User: Which surface does this antibody Fv cover on its target, plasmid stabilization protein ParE from an unclassified Hyphomonas?

Target: MILRLTPAAEHDLRRIFNEGVRLFGEAQARRYVEQIGKALRFVGDFPEAVRLREEFYRPVRVHRAGAHVIIFDIVGDEVIVIRIRHGHEDWSTD

Starting design: VH: EVQLQQSGAELVKPGASVKLSCKASGYIFFLTDRYWVKQRPGQGPEWIGEIDLLYDEIKFNEKFKSKATLTVDKSSSTAYIQLSSLTSEDSAVYYCSSSQYMSVNLRDFAYWGQGTTLTVSS VL: DVVMTQTPKFLLVSAGDRVTITCKASQSISKTLAWYQQKPGQSPKLLIYYGYYRHTGVPDRFTGSGYGTDFTFTISAVQAEDLAVYFCQQTGTAPLTFGGGTKLEIK

Model: It covers a helical face with both hydrophobic and charged side chains, plus the neighbouring N-terminal strand. All structures and binding outcomes here are computed, not measured. Binder residues carry VH or VL, unprefixed residues are the target's, and numbering is sequential along each chain. Each design mutates the parent sequence, the best so far.

User: VH L54 rests against E34, G37, K38 and R41, and VL Y53 hydrogen-bonds to E78. With VH L54Q and VL Y53K, is binding stronger or weaker?

Model: Weaker, by prediction. The glutamine hydrogen-bonds to R41 and the lysine pairs with E78, but these apparently cannot replace the lost packing on E34 and K38.

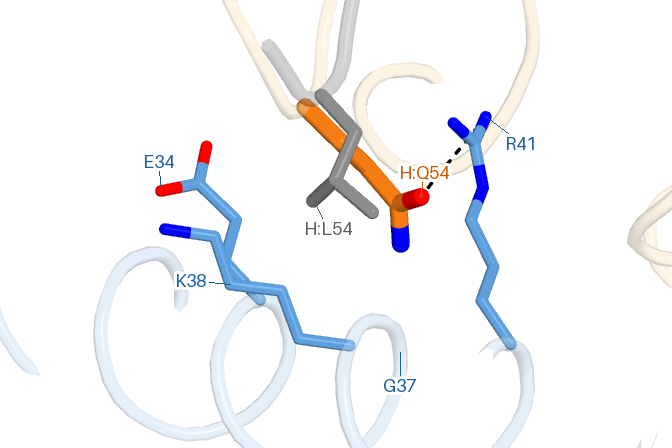
VH L54Q near E34, G37, K38 and R41, with the old side chain gray, the new orange and target residues blue. In every panel, a dashed line is a polar contact in that particular model; the text follows the consensus of the predictions, so the two can differ.

User: VH F30 contacts F17, R30, V33 and E34, while VL Y50 touches I2. Should I worry about VH F30L with VL Y50E?

Model: Yes, binding is predicted to worsen. The glutamate keeps I2, but the leucine has no lasting contact, perhaps lacking the ring's reach.

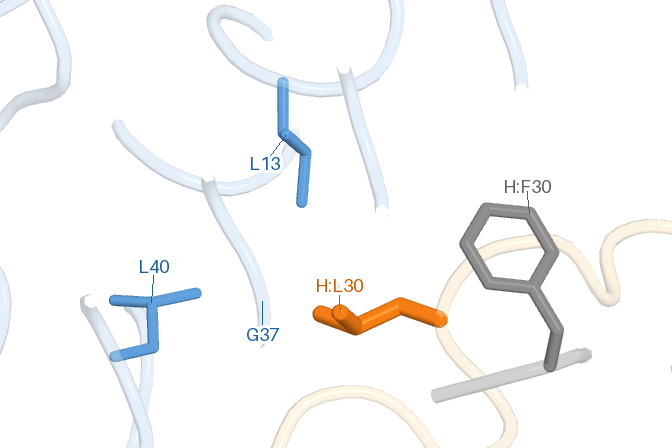
VH F30L near L13, G37 and L40, with the old binder overlaid on the new pose.

User: VH L31 touches V33, and VH D52 forms a salt bridge with R41. Are VH L31Q and VH D52R worth it?

Model: Probably not; predicted binding falls sharply. No reliable pose emerges, though repulsion between the new arginine and R41 is plausible.

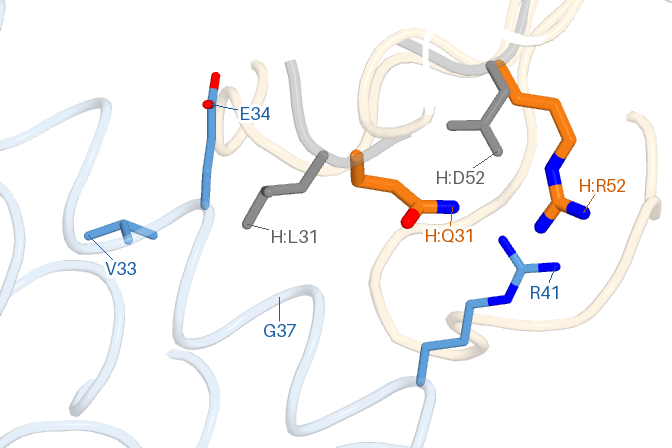
VH L31Q and VH D52R with V33, E34, G37 and R41.

User: VH L106 touches I2, and VH L54 lies over G37. Does VH L54D with VH L106I retain less affinity than the parent sequence?

Model: Yes, far less is predicted. The pose is uncertain, but aspartate may be poorly suited to packing beside acidic E34.

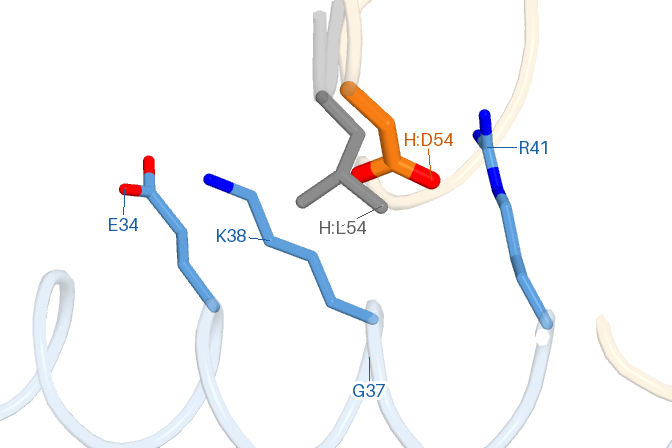
VH L54D overlaid on the earlier pose, with E34, G37, K38 and R41.

User: VH V104 bonds to L3's backbone and contacts L40 and R41; VL Y49 hydrogen-bonds to R4. Is VH V104K with VL Y49S neutral?

Model: Yes, about neutral in the prediction, so the parent sequence stays. The serine loses R4 and the lysine sits near positive R41, but new hydrogen bonds, including one from the lysine's backbone to D45, may compensate.

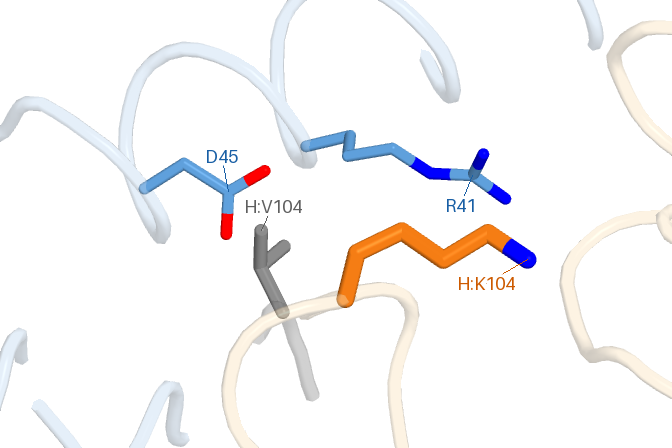
VH V104K near R41 and D45, with the old binder overlaid on the new pose.

User: Is VH L54D with VH V104L, changing two residues that touch R41, expected to increase affinity?

Model: No, a large decrease is expected, with no dependable pose. Suspicion falls on the aspartate, now shared by two much weaker designs.

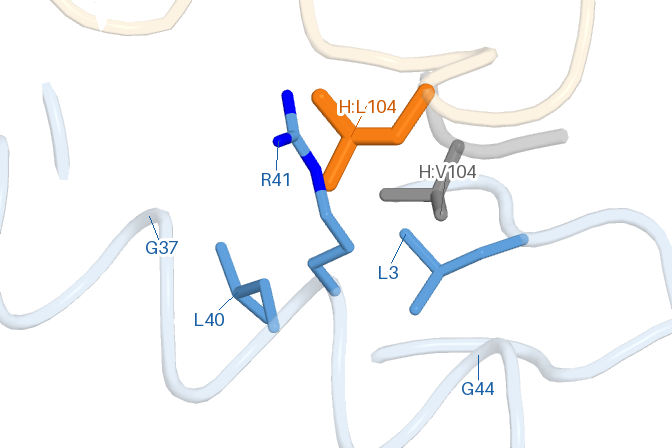
VH V104L with L3, G37, L40, R41 and G44.

User: VH S103 only grazes L3, while VH V104 contacts L3, L40 and R41. Stronger or weaker with VH S103L and VH V104I?

Model: Stronger, as modelled, and both mutations join the parent sequence. The leucine reaches I2 and R4, the isoleucine keeps L40, and VH N105 now bonds to L3's backbone. Extra nonpolar contact along the strand probably helps, though neither mutation is tested alone.

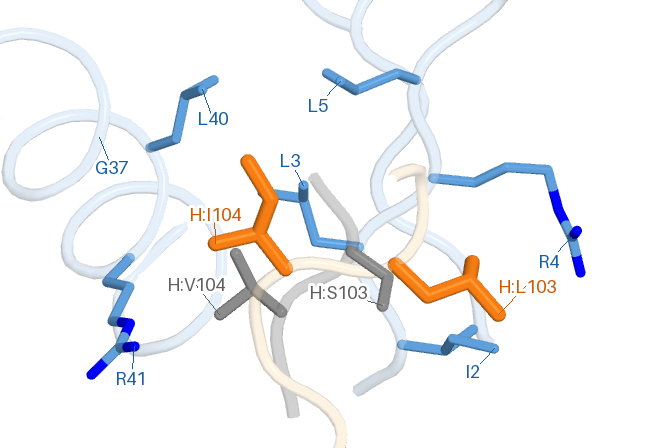
VH S103L and VH V104I with I2, L3, R4, L40 and R41.

User: VH Y55 lies against K38 and R41, and VH Y101 against E10. Could VH Y55F with VH Y101E hurt binding?

Model: Yes, a decline is predicted. The phenylalanine keeps both contacts. The glutamate pairs with R14 but sits near E10, whose repulsion may outweigh that gain.

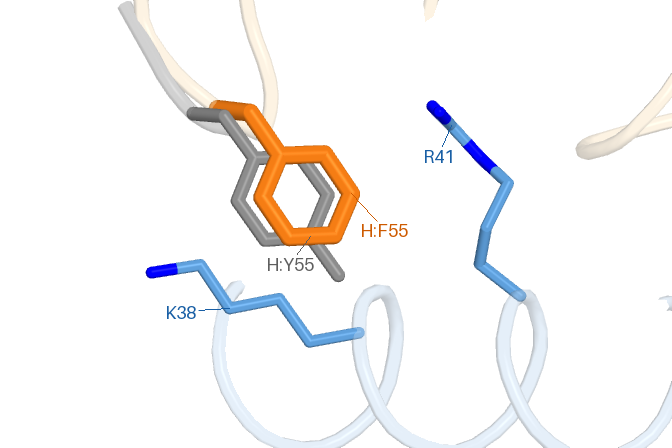
VH Y55F beside K38 and R41.

User: VH L53 brushes E34, and VL Y50 touches I2. Is VH L53F with VL Y50S worthwhile?

Model: Probably not; binding is predicted to fall. The phenylalanine finds no steady partner and the serine hardly reaches I2, suggesting a net loss of packing.

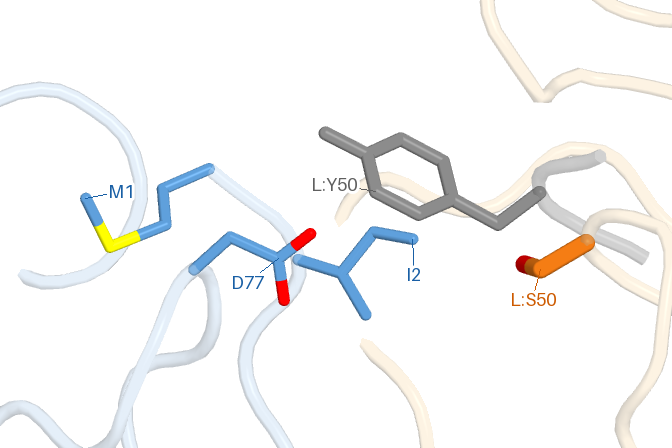
VL Y50S with M1, I2 and D77.

User: VH L31 contacts L13 and V33; VH M102 contacts L5, P7 and E10. Do VH L31Y and VH M102L leave less affinity?

Model: Yes, computed affinity drops. The new leucine keeps a backbone bond to L5 but loses P7, and the tyrosine disengages, possibly too bulky for that spot.

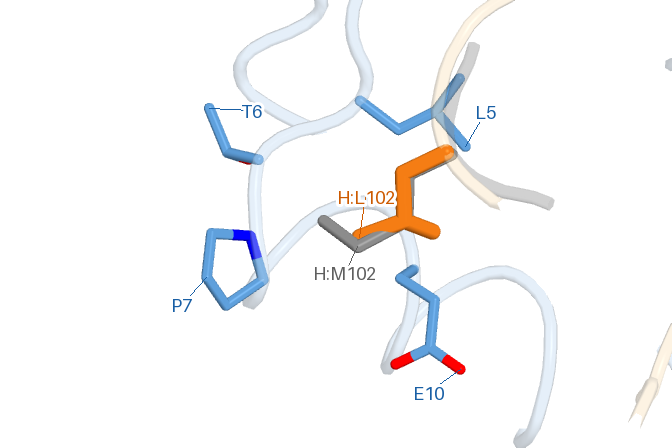
VH M102L with L5, T6, P7 and E10.

User: VH L54 touches E34, G37 and R41 in this parent sequence, while VL K31 has no stable contact. Is VH L54E with VL K31R neutral?

Model: No, it is predicted to be strongly detrimental. The arginine stays unengaged, and the glutamate forms a salt bridge with R41 but packs only against G37. Charge pairing seems a poor substitute for leucine's hydrophobic surface.

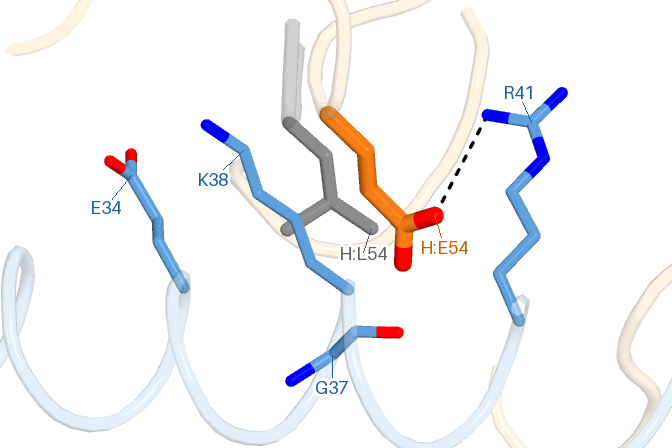
VH L54E with E34, G37, K38 and R41.

User: Should affinity rise with VH Y55F and VH L106I, given that the tyrosine contacts K38 and R41 and the leucine I2?

Model: No, little change is expected, and neither is carried forward. Both keep those contacts. That points toward VH Y101E and VH L54D as the costly partners in the earlier pairings.

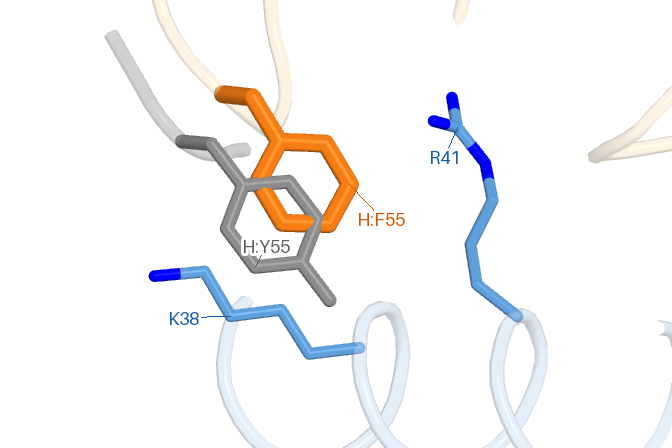
VH Y55F with K38 and R41.

User: VH F30 spans F17, R30, V33 and E34, and VH Y55 covers K38 and R41. Is VH F30Y with VH Y55I stronger or weaker?

Model: Weaker, the prediction says. The new tyrosine loses V33 and E34, and the isoleucine only skims K38. A hydroxyl may disturb the first site, while the second may need a ring.

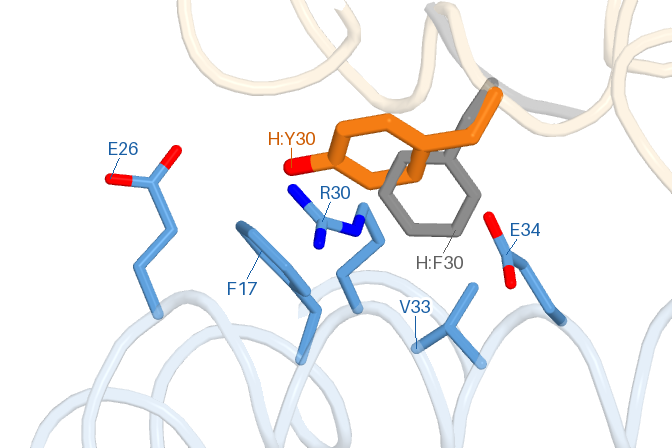
VH F30Y with F17, E26, R30, V33 and E34.

User: Should I be wary of VH L54D with VL Y50N, replacing the leucine over G37 and the tyrosine on I2?

Model: Yes, predicted binding is much worse. There is no trustworthy pose to interpret, but the result matches the other designs with an acid at VH position 54.

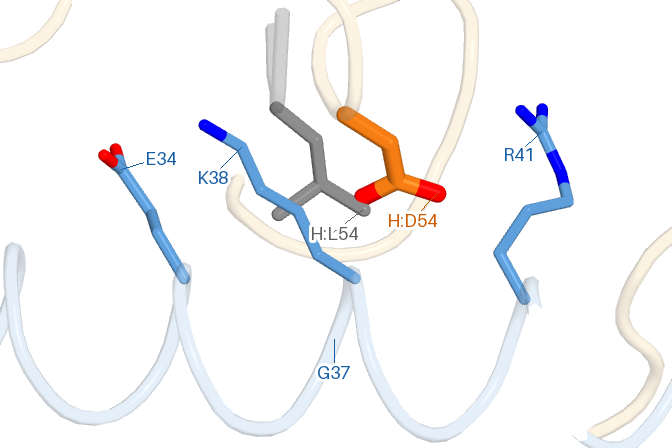
VH L54D with E34, G37, K38 and R41.

User: VH I28 sits on L13 and F17, and VH L106 on I2. Are VH I28E and VH L106F worth making?

Model: Probably not; a loss is predicted. The phenylalanine retains I2, but the glutamate leaves L13 and F17, likely because charge suits that hydrophobic patch poorly.

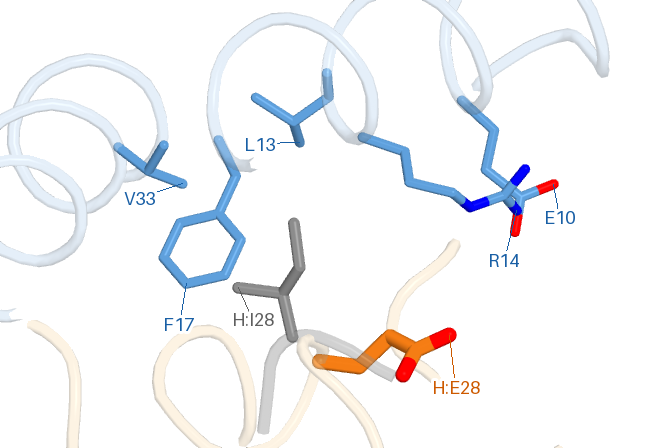
VH I28E with E10, L13, R14, F17 and V33.

User: The backbone of VH G26 bonds to R14, and VH L31 touches L13 and V33. Does VH G26Q with VH L31T hold less affinity?

Model: Yes, less is expected. Neither new residue engages steadily, and VH I28 and VH F30 both lose F17, suggesting that the loop shifts.

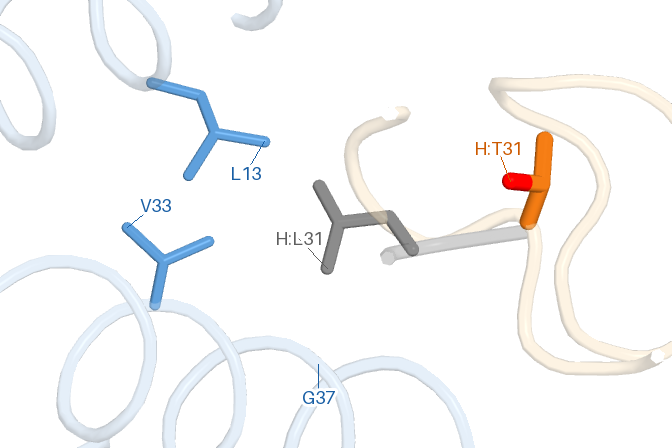
VH L31T with L13, V33 and G37.

User: VH I28 contacts L13 and F17; VL Y53 touches I2 and hydrogen-bonds to E78. Is VH I28L with VL Y53F neutral?

Model: No, it is predicted to be beneficial, and becomes the parent sequence. Both keep their packing, although the E78 hydrogen bond goes. VH Y27 gains contacts with R14, F17 and N18, so its loop may sit better, but the credit cannot be split between the mutations.

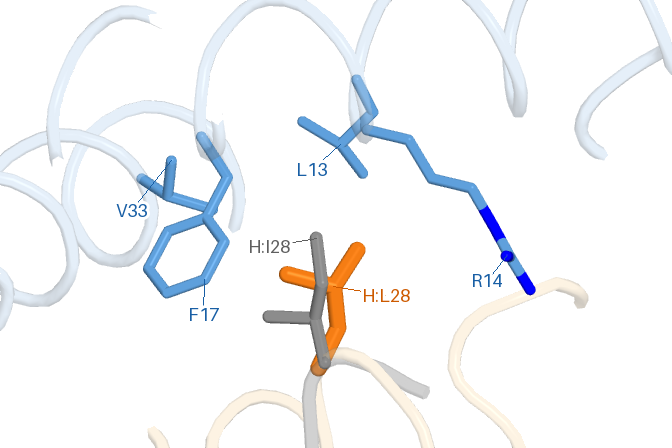
VH I28L with L13, R14, F17 and V33.

User: Which design is best overall?

Model: That one, carrying VH I28L, VH S103L, VH V104I and VL Y53F. It is predicted to bind far better than the start, with a confidently modelled interface.

Final design: VH: EVQLQQSGAELVKPGASVKLSCKASGYLFFLTDRYWVKQRPGQGPEWIGEIDLLYDEIKFNEKFKSKATLTVDKSSSTAYIQLSSLTSEDSAVYYCSSSQYMLINLRDFAYWGQGTTLTVSS VL: DVVMTQTPKFLLVSAGDRVTITCKASQSISKTLAWYQQKPGQSPKLLIYYGYFRHTGVPDRFTGSGYGTDFTFTISAVQAEDLAVYFCQQTGTAPLTFGGGTKLEIK

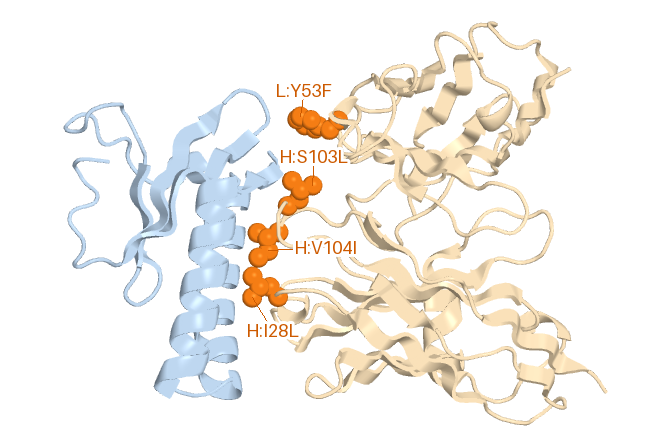
The final complex, with the target pale blue, the binder pale orange and mutated side chains as orange spheres.

User: What does this target want from a binder?

Model: The predictions favor hydrophobic packing on the helices. VH L28, VH F30 and VH L31 cover L13, F17 and V33, with VH Y27 alongside. Around R41, they favor acidic VH D52, nonpolar VH L54 and an aromatic ring at VH position 55.

Along the strand and nearby L40, they favor nonpolar side chains at VH positions 102, 103, 104 and 106, hydrogen bonds from VH N105 to the target's backbone, and rings at VL positions 50 and 53 against I2.

Above all, they argue against an acid at VH position 54. Designs that reverse the charge of VH D52, put glutamate at VH positions 28 or 101, or replace VH F30, VH L31 or VL Y50 also fare worse. Because the mutations come in pairs, each preference remains an inference.